Q: Which surface does this minibinder cover on its target, a tRNA1(Val) (adenine(37)-N6)-methyltransferase from Bacteroidota?

Target sequence: MESFCFKEFKVRQSHSAMKVNTDGVLLGAWLSLPSVGSFRVLDIGTGTGVIALIVAQRLSKLFSTSLKDQFSIDAIDIDKPSVDEANYNFSQSPWTSHLSAMEISLQDLLSAKTQMKYDLVVSNPPYFTDSLKAPSARRSSARHNHDLPYRSIIESAIQMLKDKGKLAIVLPAEEGERFITLATMGSLHLARRCKVKTLASKKEKRYLLEFIKSPPSDNVQEEVLIMQQTGGLEYTEQYKDLTKEFYLKF

Starting binder sequence: MSPTEAAKKKENERKRNLLRFLLRQRARFPDDDDSEADRHQREVIRALREQLRAAGDDEDAELLAE

A: It covers a patch of strands, an adjoining helix and the loop that follows. The binder's first helix lies across a hydrophobic area formed by target I76, M102, I104, L109 and M116, with the charged D74 and R40 toward one end. Its second helix meets the target loop around K113. Every structure and outcome here comes from a prediction model, and none from a binding measurement.

Q: With the starting binder as the parent sequence, what does A37->V in the second helix do?

A: Predicted affinity is essentially unchanged. Alanine only grazes target Q115, while valine rests against it, and binder D32 and D34 gain salt bridges to target R40 and K117. These additions bring no clear benefit, so the parent sequence stays.

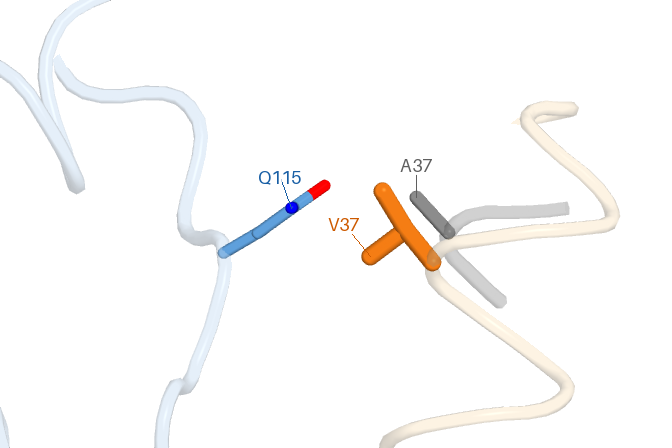
A37->V beside target Q115, with the old side chain gray, the new one orange and target residues blue. Dashes in these pictures mark polar contacts in a single prediction; only those that persist from model to model count as bonds in the text.

Q: What about R20->I together with F21->A, in the first helix?

A: This mutant is predicted to bind far worse, and it has no reliable docked position. In the parent sequence, R20 lies against target M102, and F21 reaches D74, I76, M102, I104, L109 and M116. Shrinking the ring to a methyl group probably leaves the hydrophobic patch uncovered, though the edits cannot be judged separately. Both are dropped.

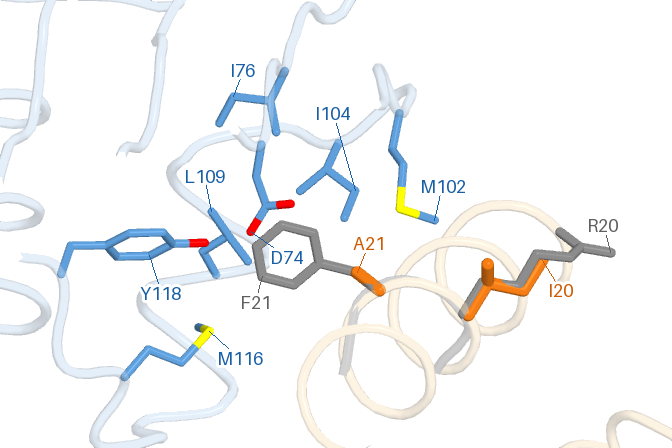
R20->I and F21->A laid onto the parent sequence's pose, near target D74, I76, M102, I104, L109, M116 and Y118.

Q: And F29->N, in the binder's loop?

A: Predicted binding stays about level. Phenylalanine leans on target R40, whereas the smaller, polar asparagine just brushes R40 and K117. The ring's contact apparently contributes little on its own, and the parent sequence is retained.

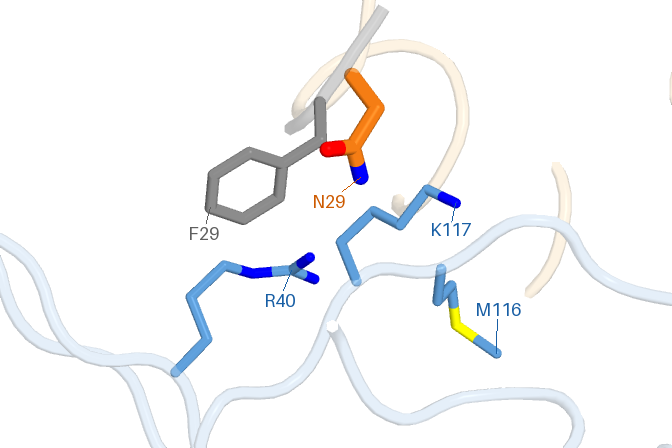
F29->N near target R40, M116 and K117, with the old binder laid onto the new pose.

Q: How does E13->I in the first helix fare?

A: It makes no real difference to predicted affinity. Binder E13 sits near target E103, negative beside negative, and isoleucine removes that pairing without making a lasting contact. Any repulsion seems mild, so the edit is not kept.

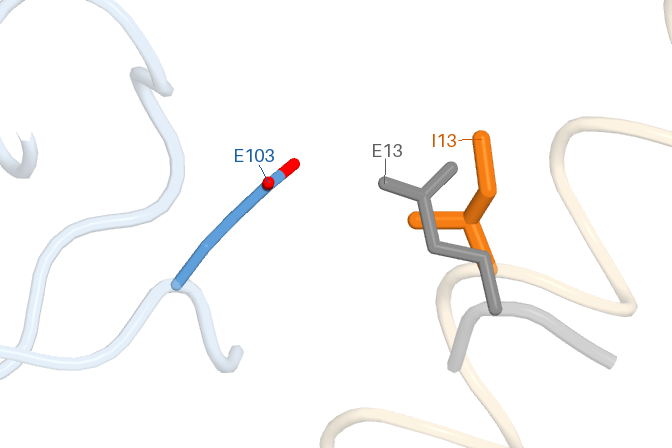
E13->I with target E103.

Q: What happens with V44->Y in the second helix?

A: The mutant is predicted to bind about as well as the parent sequence. Valine hardly reaches target A112 and T114, while tyrosine settles against S111 and A112. Binder L18 and L22 gain contacts too, but F21 loses target M116, R24 loses S100, and H40 loses its hydrogen bond to the K113 backbone. The larger ring seems to trade some contacts for others, and it is not adopted.

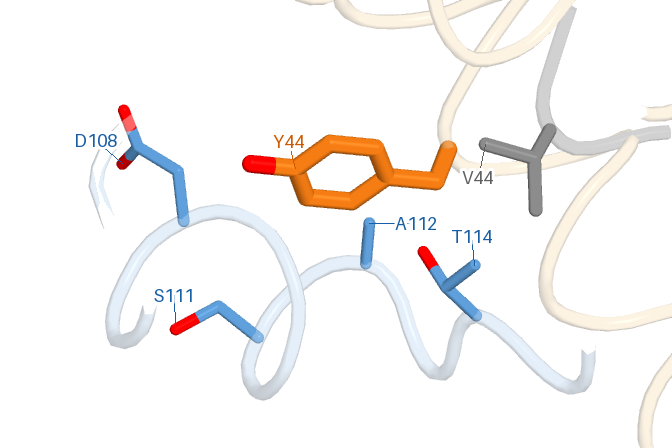
V44->Y among target D108, S111, A112 and T114.

Q: What does H40->N, in the same helix, do?

A: Predicted affinity holds roughly steady. Histidine hydrogen-bonds to the backbone of target K113, and asparagine makes no persistent contact, while binder L18 picks up target D108. That hydrogen bond looks dispensable in this setting, but with no gain, H40 stays.

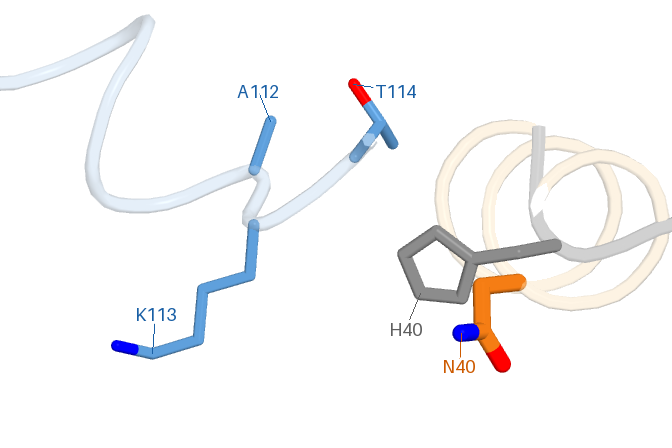
H40->N beside target A112, K113 and T114.

Q: And R24->S in the first helix?

A: It leaves predicted binding much the same. Arginine lies along target S100 and M102, and serine keeps only M102. Binder R14 gains packing against target D108, while R28 loses S72 and H40 loses its backbone hydrogen bond. The long, charged side chain seems to add little here. The parent sequence is unchanged.

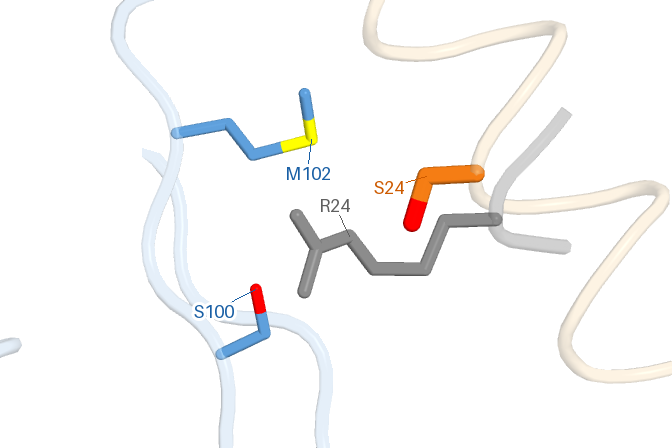
R24->S with target S100 and M102.

Q: What about D31->S in the loop?

A: Predicted affinity barely moves. Neither aspartate nor serine keeps in contact with the target, which fits a position where removing a charge matters little. The edit is set aside.

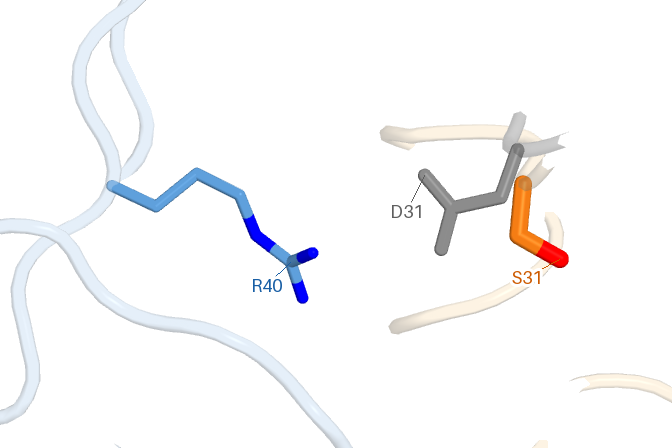
D31->S, with target R40 drawn.

Q: How does R14->L combined with F21->V fare?

A: The pair is predicted to neither strengthen nor weaken binding appreciably. R14 gives up its salt bridge to target D108, and leucine lies against I104 and D108 instead. Valine at 21 keeps only M102 and M116 from the ring's wide footprint. Binder R28 loses target S72 and its salt bridge to D74, but F29 reaches S38, and H40 and Q41 engage Q115. A smaller hydrophobic residue is thus tolerated at 21 in this combination, perhaps because the new contacts compensate. Neither edit is carried forward.

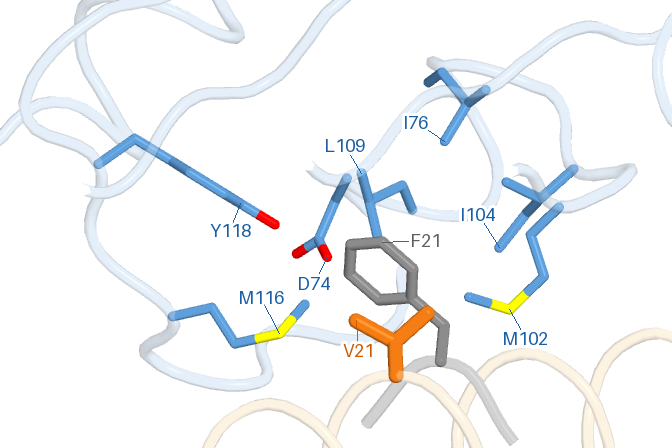
F21->V among target D74, I76, M102, I104, L109, M116 and Y118.

Q: And F21->R with R28->Y?

A: Predicted affinity decreases sharply, and the binder cannot be placed with confidence. Arginine at 21 would bring a charge into the hydrophobic patch that phenylalanine covers. Tyrosine at 28 cannot reproduce arginine's salt bridge to target D74 and may disturb its hydrogen bonds to the H98 and L99 backbone. Either edit could be responsible, and both are discarded.

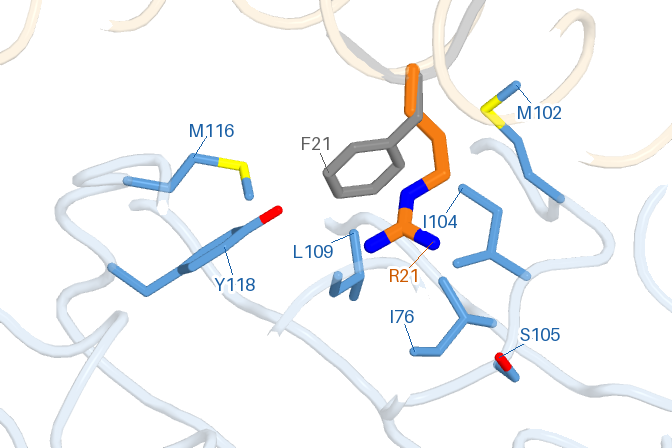
F21->R laid onto the parent sequence's pose, near target I76, M102, I104, S105, L109, M116 and Y118.

Q: What does R24->Y do?

A: It is predicted to strengthen binding. Tyrosine keeps arginine's contacts with target S100 and M102 and adds a hydrogen bond to D74. Binder R14 and N17 also gain packing against target D108 and E103. Since serine made no difference here, the benefit plausibly comes from a ring that covers the strand while holding a hydroxyl within reach of the carboxylate. This mutant becomes the parent sequence.

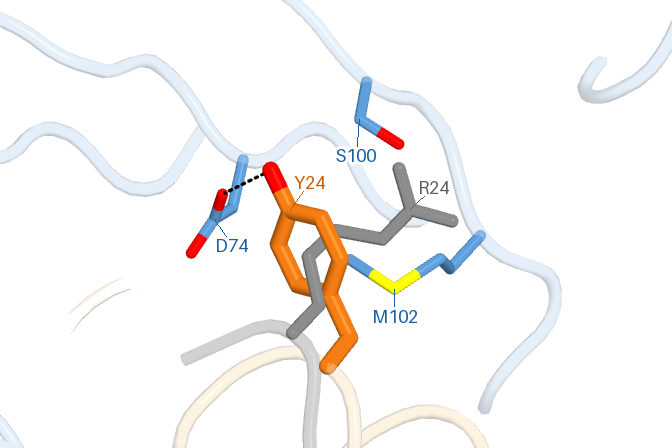
R24->Y with target D74, S100 and M102.

Q: On that background, what about F29->H?

A: Predicted affinity increases. Histidine stays against target R40, as phenylalanine does, and also hydrogen-bonds to it. Asparagine was polar but scarcely reached R40, so this site seems to favor a ring that can also make polar contacts. H29 joins Y24 in the parent sequence.

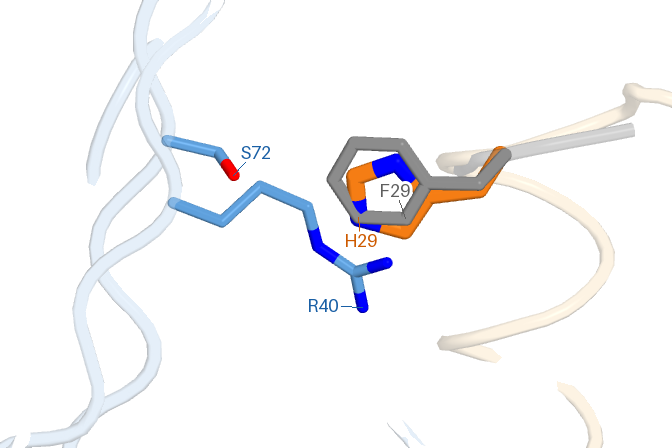
F29->H near target R40 and S72.

Q: What happens with H29->Y and A37->M together?

A: This mutant is predicted to bind better. Tyrosine gives up the hydrogen bond to target R40 but still lies against it, adds packing with S72, and hydrogen-bonds to S72 and D74. Methionine extends alanine's contact with Q115 to K117. Binder Y24 also gains packing against target D74, while R28 loses a hydrogen bond to the S97 backbone. The longer reach of either new side chain could help, so the credit cannot be divided. Both enter the parent sequence.

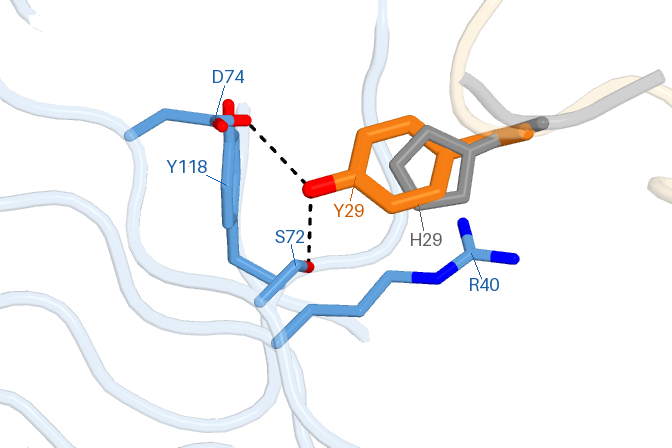
H29->Y among target R40, S72, D74 and Y118.

Q: How does E13->K fare?

A: Predicted binding is about the same. Lysine replaces the like-charge pairing with a salt bridge to target E103, and binder N17 gains a hydrogen bond to that residue's backbone. As with isoleucine, changing the charge has little effect, perhaps because water screens it. The parent sequence keeps E13.

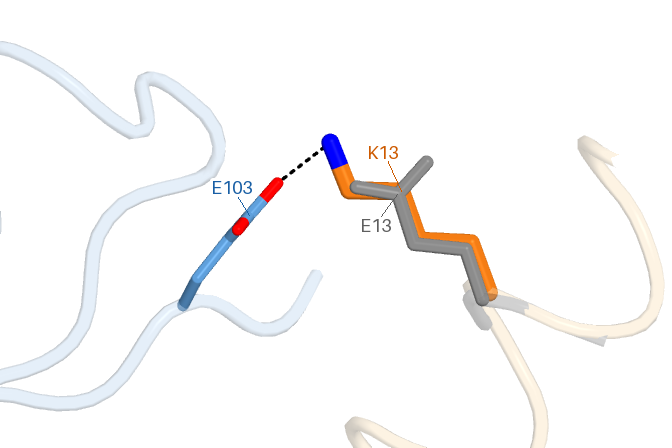
E13->K with target E103.

Q: And H40->D?

A: The edit is predicted to weaken binding. In the current parent sequence, histidine hydrogen-bonds to the backbone of target A112 and K113 and rests against T114. Aspartate holds none of these, and binder L22 loses T114 as well. Asparagine also lost contact, yet without a penalty, so either a negative charge suits the backbone carbonyls poorly or histidine matters more in this background. H40 is retained.

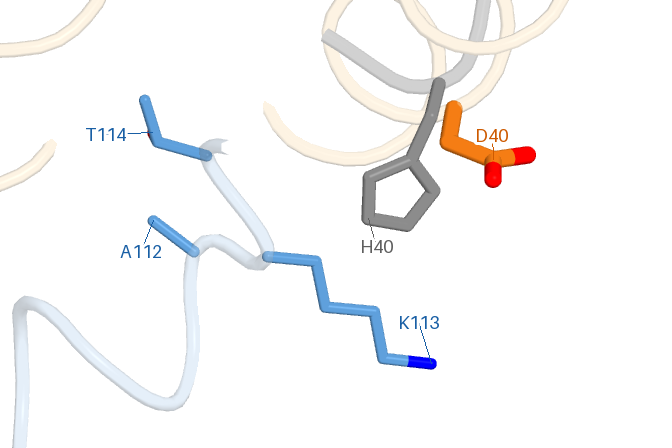
H40->D beside target A112, K113 and T114.

Q: What about D38->L in the second helix?

A: Predicted affinity decreases. Neither residue makes a lasting contact with the target, and the only change elsewhere is a regained hydrogen bond from binder R28 to the target S97 backbone. The contacts do not explain this result. The parent sequence keeps D38.

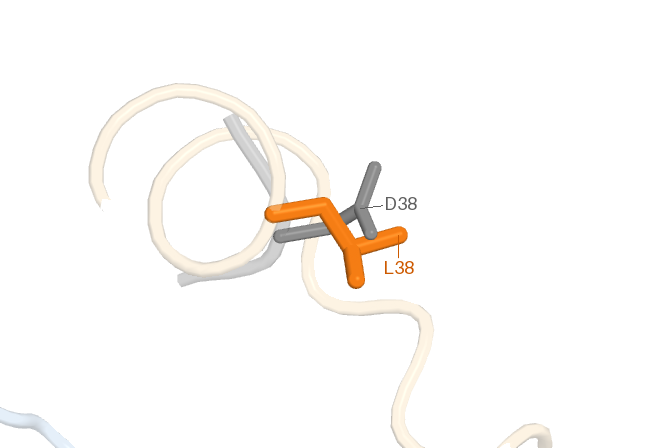
D38->L, with no target residue close enough to be drawn.

Q: Which design comes out best overall?

A: It is the one carrying R24->Y, F29->Y (by way of histidine) and A37->M. It is predicted to bind far better than the starting binder, and its interface is modelled with confidence.

Final binder sequence: MSPTEAAKKKENERKRNLLRFLLYQRARYPDDDDSEMDRHQREVIRALREQLRAAGDDEDAELLAE

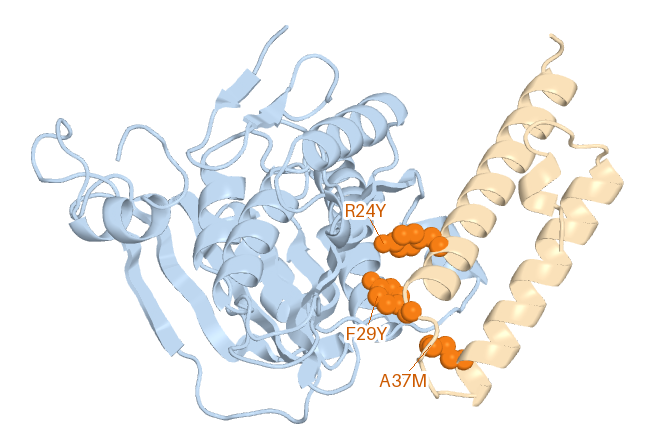
The whole final complex, with the target pale blue, the binder pale orange and the side chains that differ from the start as orange spheres.

Q: What does this target want from a binder?

A: The predictions favor a hydrophobic side chain at binder position 21, where phenylalanine covers target I76, M102, I104, L109 and M116, with binder L18 and L22 alongside. Next to that patch, they favor rings that can hydrogen-bond: Y24 lies over target S100 and M102 and bonds to D74, while Y29 lies against R40 and bonds to S72 and D74. Binder Q25 adds hydrogen bonds to target D74 and Y118.

On the second helix, H40 holds the target backbone at A112 and K113, and M37 reaches Q115 and K117, though its benefit is seen only together with Y29. Binder R14 and D32 form salt bridges to target D108 and R40, but added salt bridges alone bring no clear predicted gain, and positions 13 and 31 tolerate the changes tried.

The predictions argue against aspartate at 40 and leucine at 38. They argue most strongly against alanine or arginine at 21, with the caveat that each was paired with another edit, R20->I or R28->Y.